Biochemist: This site on a Tegunavirus glutaredoxin domain-containing protein mixes greasy side chains with charges and exposed backbone. How can an antibody Fv cover the grease without leaving polar groups unpaired?

The target: MIKVYGIPEEIHRCHACRTVKKLLDDVGASYEFIPVINKHGNDIIFDRELIKKLASLIGSKTLALSYPIVTFKNSPLNDLAALRSLLISLGHDSDLIEE

The starting Fv: VH: QVQLVESGGGLVQPGGSLRLSCAASGLDDDFYLMNWVRQAPGKGLEWVSVIDIAGDSAYADSVKGRFTISRHNSKNTLYLEMNSLRPEDTAVYYCARLRTRSFDDETVWGQGTTVTVSS VL: DIQLTQSPSSLSASVGDRVTITCQASQDISNSLNWYQQKPGKAPKLLIYDATKLQTGVPSRFSASGSGTDFTFTISSLQPEDIATYYCQHEPSYSTGEATFGGGTKVEIK

Structure prediction before any mutation:
Amino acid sequence: MIKVYGIPEEIHRCHACRTVKKLLDDVGASYEFIPVINKHGNDIIFDRELIKKLASLIGSKTLALSYPIVTFKNSPLNDLAALRSLLISLGHDSDLIEE
Amino acid sequence: QVQLVESGGGLVQPGGSLRLSCAASGLDDDFYLMNWVRQAPGKGLEWVSVIDIAGDSAYADSVKGRFTISRHNSKNTLYLEMNSLRPEDTAVYYCARLRTRSFDDETVWGQGTTVTVSS
Amino acid sequence: DIQLTQSPSSLSASVGDRVTITCQASQDISNSLNWYQQKPGKAPKLLIYDATKLQTGVPSRFSASGSGTDFTFTISSLQPEDIATYYCQHEPSYSTGEATFGGGTKVEIK
């Protein structure tokens, strides 16, 4: 299962989050989007426990993280090239992936 | 296009304080990871600090405890509060969105604002 | 923490010369290295990312190679507008904040 930990567009723009979601959507890959921030009424709530877990997962010395964080079977993918390679190995259409 | 404009630089005495601002504008602005980078006269670039949209931050050892990075998300403004200034803090200060290796691939730099710490 | 050692600190060359700058990382950083150009009085400009990839709009006379700890930046034919200081910069994967710059290489035309 591919998981995308990121910023929901309705709360704040995240170009990298949009790029990853667009790639996954275009190839028809299954993924779960997991927000690190949420709206609760008019308030913005940061999921601090999730952010701490993500920092640990990727070996960050700080909680100031670059989103999105993308995992496959709980292992982080380092960049867009790694995600594209995974999608090819899962049998998705390489023409759509490498555009 | 995203633009970053720094302000608040000036001449200050050692031990003094100064607050820098960085205004961000643009249609597709994604500023949740913002940095300050400085450059002393005739010297190289030195990373100073970073802050994310949640207010989590990190600092270079040379400024830790003296500088505070902050942001106002609704104003799209980044701040650097500098206290206990020293002559070696004299530099041009840039605000910047730096490329990271993850999925964030954009860079934007401001024009810089000059801080001079001198008697 | 990652240290970047950039060589040479300065050089002087003629128009048309091939210029080579090196950057050595204190530990294996894979391809997480960028090259910047900074002209006097201007903000730095990204030229090369991910060790070898040319940023959009950058002339093809600029190139770079390397991975791991040893990285090379090349200007195939130096032009007058290439007078600048060039920096390597480490770009940590998923990690934030602690961007590291090399000491810079000042390039002048003789």
């Amino acid at each position: 299962m591919i998981k995308v930990y990121g910023i929901p567009e309705e709360i704040h723009r995240c170009h990298a989050c949009r790029t990853v979601k667009k790639l996954l959507d275009d190839v028809g890959a299954s993924y779960e989007f997991i927000p690190v921030i949420n709206k609760h009424g008019n308030d913005i709530i940061f999921d601090r426990e999730l952010i701490k877990k993500l920092a640990s997962l990727i070996g960050s010395k700080t909680l100031a993280l670059s989103y999105p964080i993308v995992t496959f079977k709980n292992s982080p993918l380092n960049d867009l090239a790694a995600l594209r390679s995974l999608l090819i190995s899962l049998g998705h259409d390489s023409d759509l992936i490498e555009e | 296009q995203v633009q970053l404009v720094e302000s608040g630089g000036g001449l200050v005495q050692p031990g003094g304080s100064l607050r820098l601002s960085c205004a961000a504008s643009g249609l597709d602005d994604d500023f949740y990871l913002m940095n300050w980078v400085r450059q002393a006269p005739g010297k190289g670039l030195e990373w100073v600090s970073v802050i994310d949209i949640a207010g989590d931050s990190a600092y270079a050892d040379s400024v830790k405890g003296r500088f505070t990075i902050s942001r106002h998300n609704s104003k799209n403004t980044l701040y650097l509060e500098m206290n206990s200034l020293r002559p070696e803090d004299t530099a041009v200060y840039y605000c910047a969105r730096l490329r990271t290796r993850s999925f964030d691939d954009e860079t934007v730099w401001g024009q810089g604002t000059t801080v001079t710490v001198s008697s | 923490d990652i240290q970047l050692t950039q060589s040479p600190s300065s050089l002087s060359a003629s128009v048309g010369d091939r210029v080579t700058i090196t950057c050595q990382a204190s530990q294996d950083i894979s391809n997480s290295l960028n090259w910047y150009q900074q002209k006097p009085g201007k903000a730095p400009k990204l030229l090369i990312y991910d060790a070898t990839k040319l940023q959009t709009g950058v002339p093809s006379r600029f190139s770079a190679s390397g991975s791991g700890t040893d990285f090379t930046f090349t200007i195939s034919s130096l032009q007058p507008e290439d007078i600048a200081t060039y920096y390597c910069q480490h770009e940590p994967s998923y990690s934030t904040g602690e961007a590291t710059f090399g000491g810079g290489t000042k390039v002048e035309i003789k």

Structural biologist: Every structure here is modelled, so every effect on binding is a prediction. Numbering is sequential along each chain. Antibody residues carry a heavy-chain or light-chain label, and unlabelled ones are the target's.

Biochemist: Round one combines heavy-chain E106F with light-chain T96D. The glutamate has no steady contact, and the threonine grazes Ala64 and Ser66. Does this strengthen or weaken the complex?

Structural biologist: Neither, by the prediction, so we keep the starting design. The phenylalanine reaches His15 and the aspartate Ser60, but these contacts apparently add little.

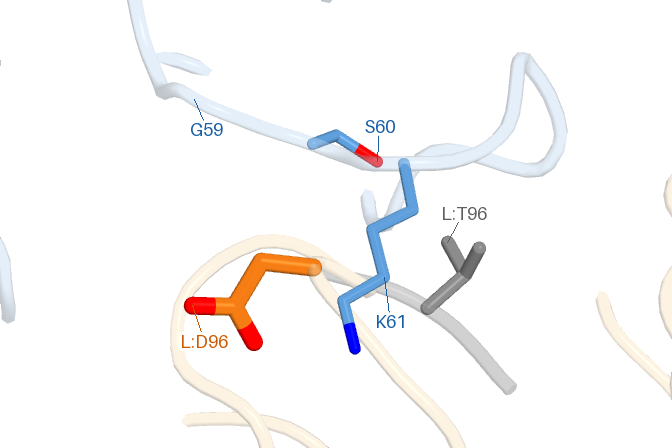
Light-chain T96D near Gly59, Ser60 and Lys61, with the old side chain overlaid in gray, the new one orange and the target blue. The close-ups each come from a single predicted structure, whose polar contacts are dashed; the text counts only contacts that most of the models share.

Biochemist: In heavy-chain G26E/D52Y, the glycine makes no lasting contact and the aspartate rests against Ala64. Is this variant a poorer binder?

Structural biologist: Yes, it is predicted to be far poorer. No reliable pose emerges. Tyrosine may be too bulky beside Ala64, though losing the glycine's flexibility could also matter.

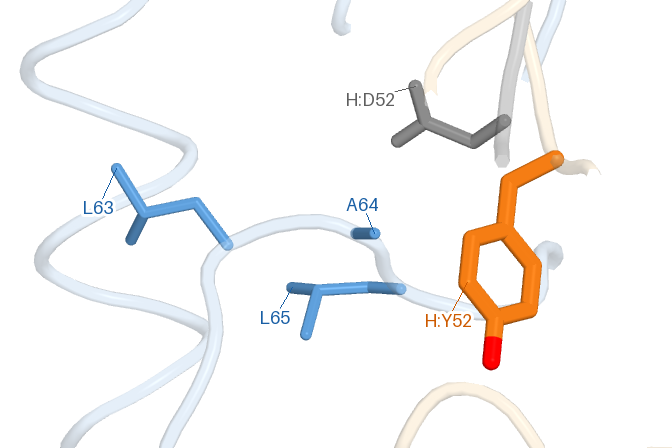
Heavy-chain D52Y with Leu63, Ala64 and Leu65.

Biochemist: Take heavy-chain L33H/R101N/D105F. The leucine lies against Leu65 and Ser66, the arginine pairs with Asp79, and the aspartate brushes His15. Would ordering it give me a better binder?

Structural biologist: No, a worse one is expected. The histidine hydrogen-bonds to the Leu65 backbone, the asparagine meets Ser66, and the phenylalanine meets His15. Perhaps these cannot repay the lost salt bridge and the contact heavy-chain Tyr32 loses with Tyr67.

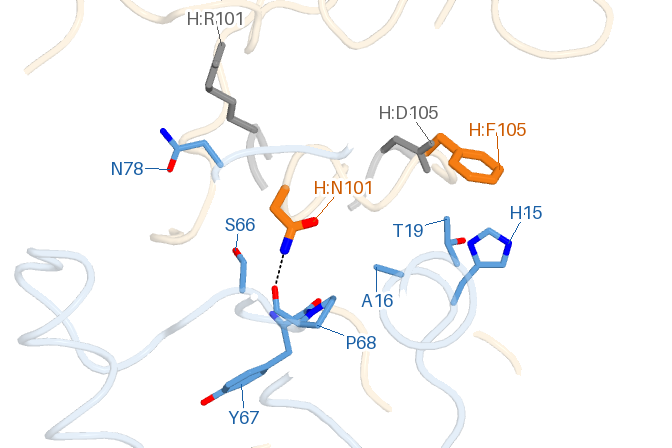
Heavy-chain R101N/D105F with His15, Ser66 and Asn78.

Biochemist: What about heavy-chain L27K/A54R? The leucine skims Arg13, while the alanine touches Phe46 and hydrogen-bonds through its backbone to Arg48. Stronger or weaker?

Structural biologist: The modelled complex is weaker. The lysine finds no partner. The arginine keeps Phe46 but trades the Arg48 bond for one to the Leu63 backbone, and heavy-chain Ala58 leaves Thr62. A long cation near Arg48 may displace this loop.

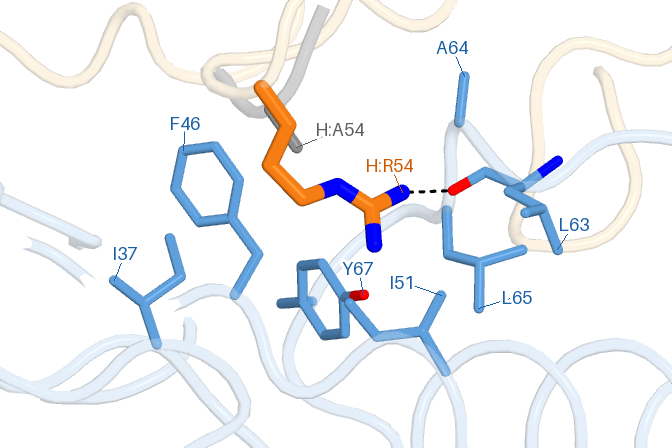
Heavy-chain A54R with Phe46, Leu63 and Ala64.

Biochemist: Heavy-chain D30K/D56L replaces two acids. The first touches Arg13 and Cys14 and bonds to the His15 backbone; the second pairs with Arg48 beside Leu63 and Ala64. Is it a poorer binder?

Structural biologist: Yes, poorer in the prediction. The lysine only rests on His15, and the leucine on Ile51 and Leu63. Nonpolar contact probably cannot replace the carboxylates' hydrogen bond and salt bridge.

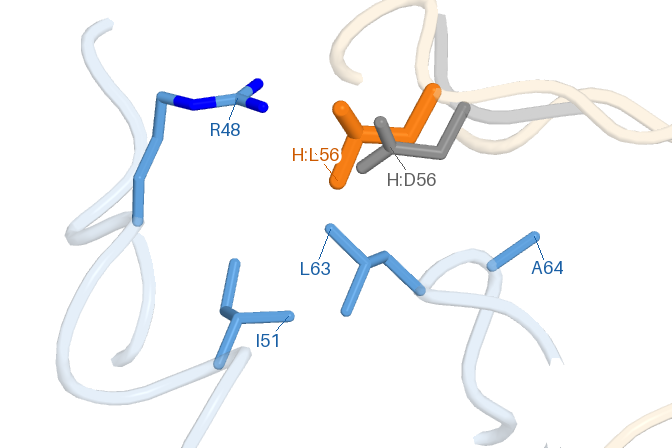
Heavy-chain D56L with Arg48, Ile51 and Leu63.

Biochemist: In heavy-chain S57G/F103Q, the serine grazes Ala64, and the phenylalanine nestles among Val20, Pro68, Val70, Asp79, Leu80 and Leu83. Would ordering this improve things?

Structural biologist: No, it is computed to bind worse. The glycine still grazes Ala64, but the glutamine merely brushes Ala16, and contacts with Tyr67 and Ile69 disappear elsewhere. Vacating that largely hydrophobic patch is the likely cost.

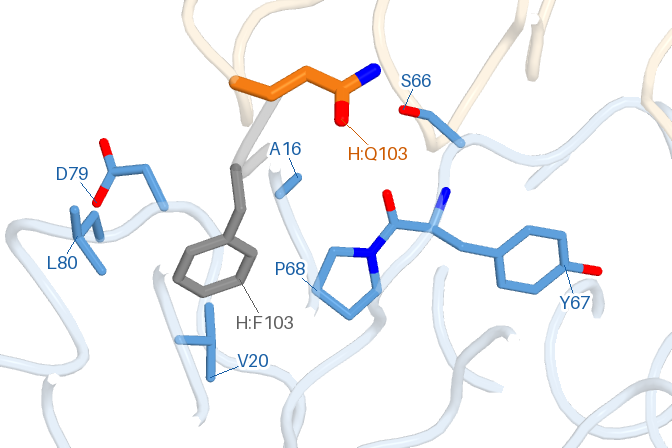
Heavy-chain F103Q with Ala16, Val20, Pro68 and Leu80.

Biochemist: Next is heavy-chain A54D/S102G with light-chain S95D. The alanine sits by Phe46 and Arg48, the heavy-chain serine bonds to Ser66, and the light-chain serine skims Ser60. Does the complex strengthen or weaken?

Structural biologist: It is predicted to weaken greatly, leaving no trustworthy pose. Charge against Phe46 or the loss of a Ser66 bond could be responsible, but the substitutions cannot be separated.

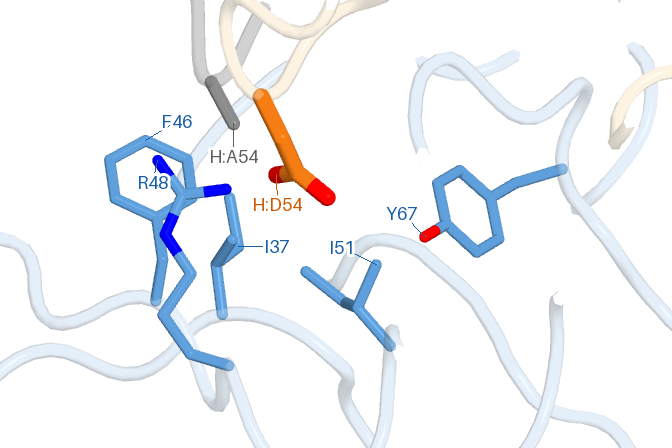
Heavy-chain A54D laid onto the earlier pose, with Ile37, Phe46 and Arg48.

Biochemist: And heavy-chain T100Y/S102Q with light-chain T96Y? Both heavy-chain residues hydrogen-bond to Ser66, which the light-chain threonine grazes along with Ala64. A poorer binder?

Structural biologist: Yes, far poorer by prediction. Again the pose is unresolved. Larger side chains may crowd a space around Ser66 that suits small hydroxyl-bearing ones.

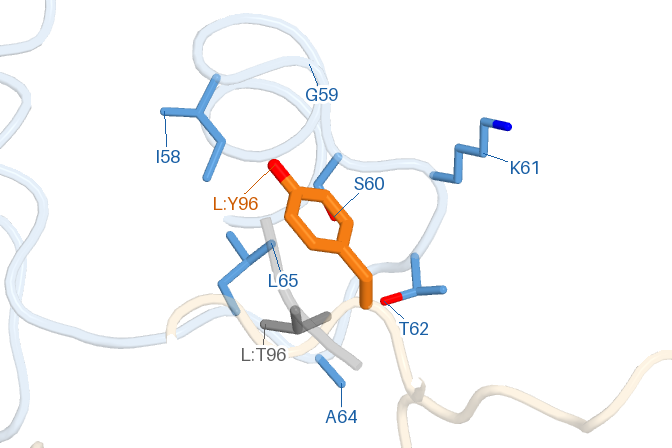
Light-chain T96Y with Ser60, Ala64 and Leu65.

Biochemist: Consider heavy-chain F31Y with light-chain S32Y. The phenylalanine just reaches His12, and the serine has no steady partner. Would ordering it get me a better binder?

Structural biologist: Yes, a better predicted binder, and we carry both forward. Heavy-chain Tyr31 lies against Ile7, Cys14, Ser66 and Tyr67 and bonds to the backbones of Arg13 and Leu65, while light-chain Tyr32 bonds to Asn78. Heavy-chain Asp29 takes over the His15 bond from heavy-chain Asp30. Rings that both pack and hydrogen-bond plausibly suit this mixed surface.

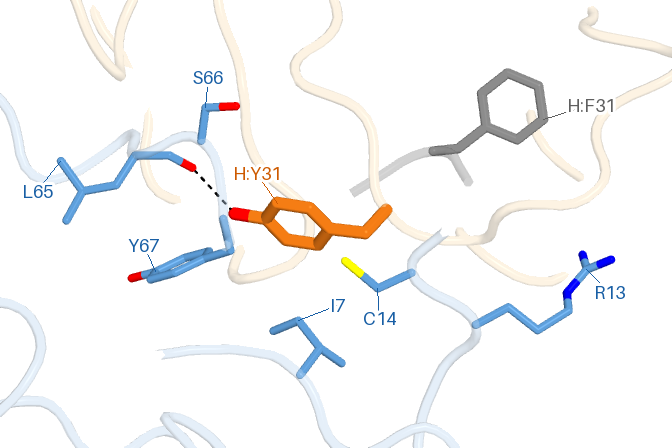
Heavy-chain F31Y with Ile7, Cys14, Leu65 and Tyr67.

Biochemist: On that design, heavy-chain D29Q/D52N/D105Y replaces aspartates that respectively hold Cys14 and His15, touch Ala64, and make no steady contact. Stronger or weaker?

Structural biologist: Stronger in the model, making it the best design so far. The glutamine only skims His12 and Arg13, while heavy-chain Asp30 shifts from them back to Cys14 and His15. The tyrosine meets Ala16, and the asparagine bonds to the Leu65 backbone. An amide can donate a hydrogen bond where a carboxylate cannot, which may contribute.

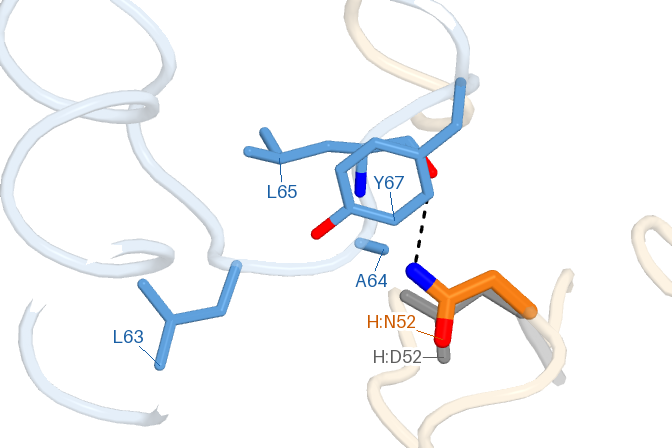
Heavy-chain D52N with Ala64 and Leu65.

Biochemist: Heavy-chain Q29L/F103M changes that glutamine by His12 and Arg13, and the phenylalanine now against Ala16, Val20, Pro68 and Leu80. Is it poorer than the best design so far?

Structural biologist: Yes, much poorer, the prediction says. The leucine holds nothing, the methionine reaches only Ala16 and Thr19, and heavy-chain Asp30 releases Cys14 and His15. With the earlier glutamine variant, this suggests the patch needs a ring's shape as well as grease.

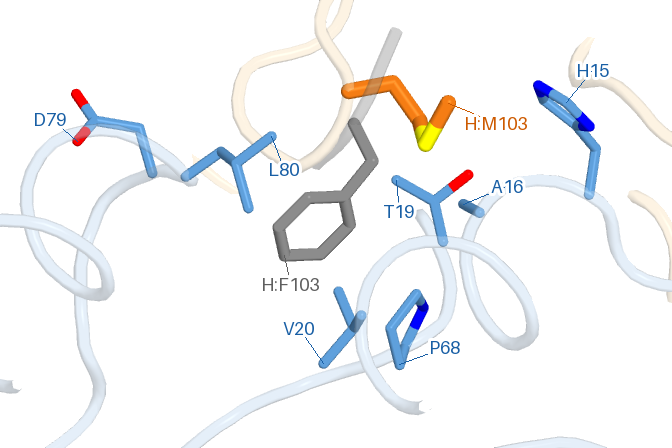
Heavy-chain F103M with Ala16, Thr19, Val20 and Leu80.

Biochemist: In heavy-chain I53L/D104L with light-chain S95T, the isoleucine touches His12, the aspartate grazes His15, and the serine grazes Ser60. Would ordering it be an improvement?

Structural biologist: No, expect worse binding. Heavy-chain Leu53 keeps His12, heavy-chain Leu104 brushes Leu80, and the threonine meets Ile58. Those contacts do not explain the decline.

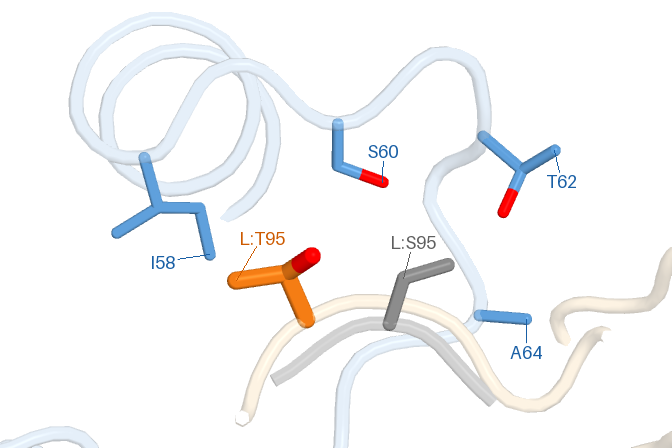
Light-chain S95T with Ile58 and Ser60.

Biochemist: Heavy-chain Y32T/Y105F replaces one tyrosine bonded to the Tyr67 backbone and another resting on Ala16. Does it strengthen or weaken the complex?

Structural biologist: It strengthens the predicted complex, and both substitutions stay. The threonine fits against Ile7, His12 and Cys14, while the phenylalanine has no steady contact. Heavy-chain Asp28 and heavy-chain Tyr31 gain bonds to His15 and His12 respectively, and heavy-chain Ile53 reaches Ile7. The smaller side chain may let the loops settle closer.

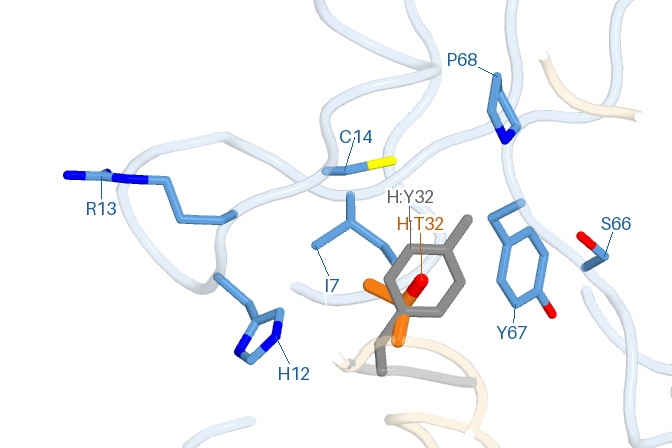
Heavy-chain Y32T with Ile7, His12 and Cys14.

Biochemist: Now heavy-chain L27V with light-chain Y32G. The leucine has no lasting partner, and the tyrosine by now only grazes Asn78 and Asp79. A poorer binder?

Structural biologist: No, an equivalent one by prediction, so the best design so far stands. Neither new residue holds the target, though light-chain Ser95 and light-chain Thr96 gain bonds to Ser60 and Ala64. The tyrosine seems dispensable at this stage.

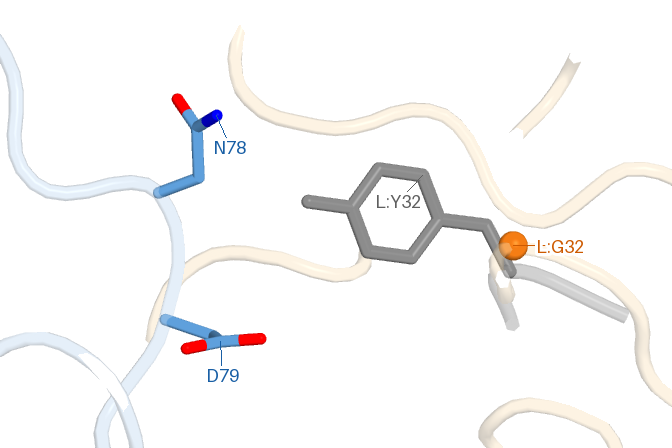
Light-chain Y32G with Asn78 and Asp79.

Biochemist: In heavy-chain N52E/T100S/F103Q, the asparagine bonds to the Leu65 backbone, the threonine to Ser66, and the phenylalanine touches Ala16, Val20, Asp79 and Leu80. Would ordering it give me a better binder?

Structural biologist: No, a far worse one is predicted. The glutamate just touches Ala64, the serine scarcely reaches Ser66, and the glutamine retains only Ala16. Light-chain Tyr94 also loses its Val70 bond. Several anchors probably loosen together.

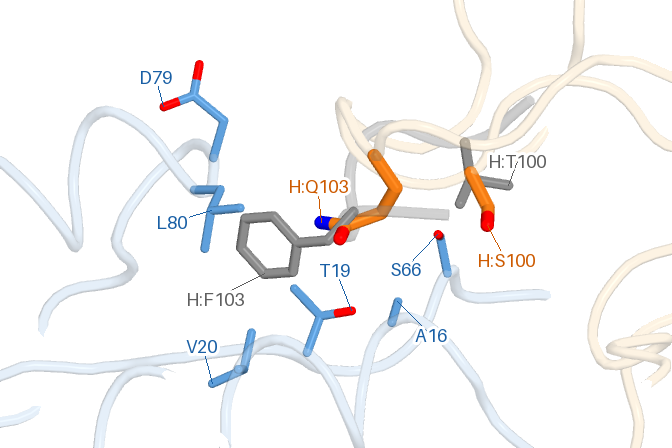
Heavy-chain F103Q/T100S with Ala16, Val20, Ser66 and Leu80.

Biochemist: Which design is best overall?

Structural biologist: The one with heavy-chain D29Q/F31Y/Y32T/D52N/D105F and light-chain S32Y. It is predicted to bind far better than the start, with a confidently modelled interface: VH: QVQLVESGGGLVQPGGSLRLSCAASGLDQDYTLMNWVRQAPGKGLEWVSVINIAGDSAYADSVKGRFTISRHNSKNTLYLEMNSLRPEDTAVYYCARLRTRSFDFETVWGQGTTVTVSS VL: DIQLTQSPSSLSASVGDRVTITCQASQDISNYLNWYQQKPGKAPKLLIYDATKLQTGVPSRFSASGSGTDFTFTISSLQPEDIATYYCQHEPSYSTGEATFGGGTKVEIK

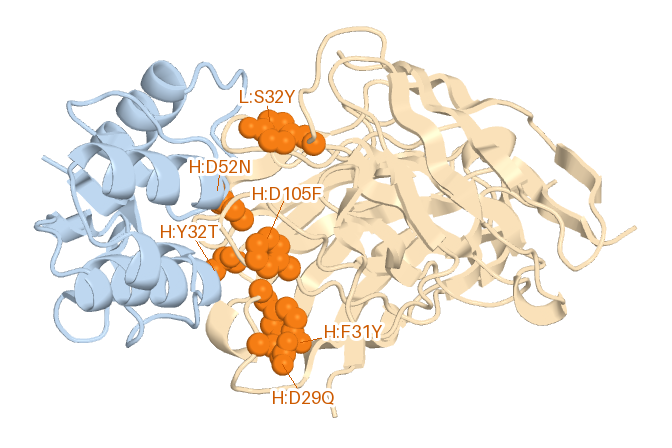
The final complex, with the target pale blue, the Fv pale orange and side chains that differ from the start as orange spheres.

Biochemist: So what does this target want?

Structural biologist: The predictions favor two aromatic anchors: heavy-chain Phe103 against Val20 and Leu80, and light-chain Tyr94, never substituted, against Ile58, Ile69 and Leu77. They favor heavy-chain acids at 28, pairing with Arg13 and Arg18, at 30, bonding to the His15 backbone, and at 56, pairing with Arg48.

Compact heavy-chain residues fill in between: Thr32 and Ile53 by Ile7 and His12, Asn52 at the Leu65 backbone, Ala54 by Phe46, and Thr100 at Ser66. Heavy-chain Tyr31 bonds through its backbone to His12.

The models argue against losing the ring at heavy-chain 103, putting charge at heavy-chain 54, or adding bulk at heavy-chain 52 or around Ser66. Since substitutions always came in groups, each of these preferences remains an inference.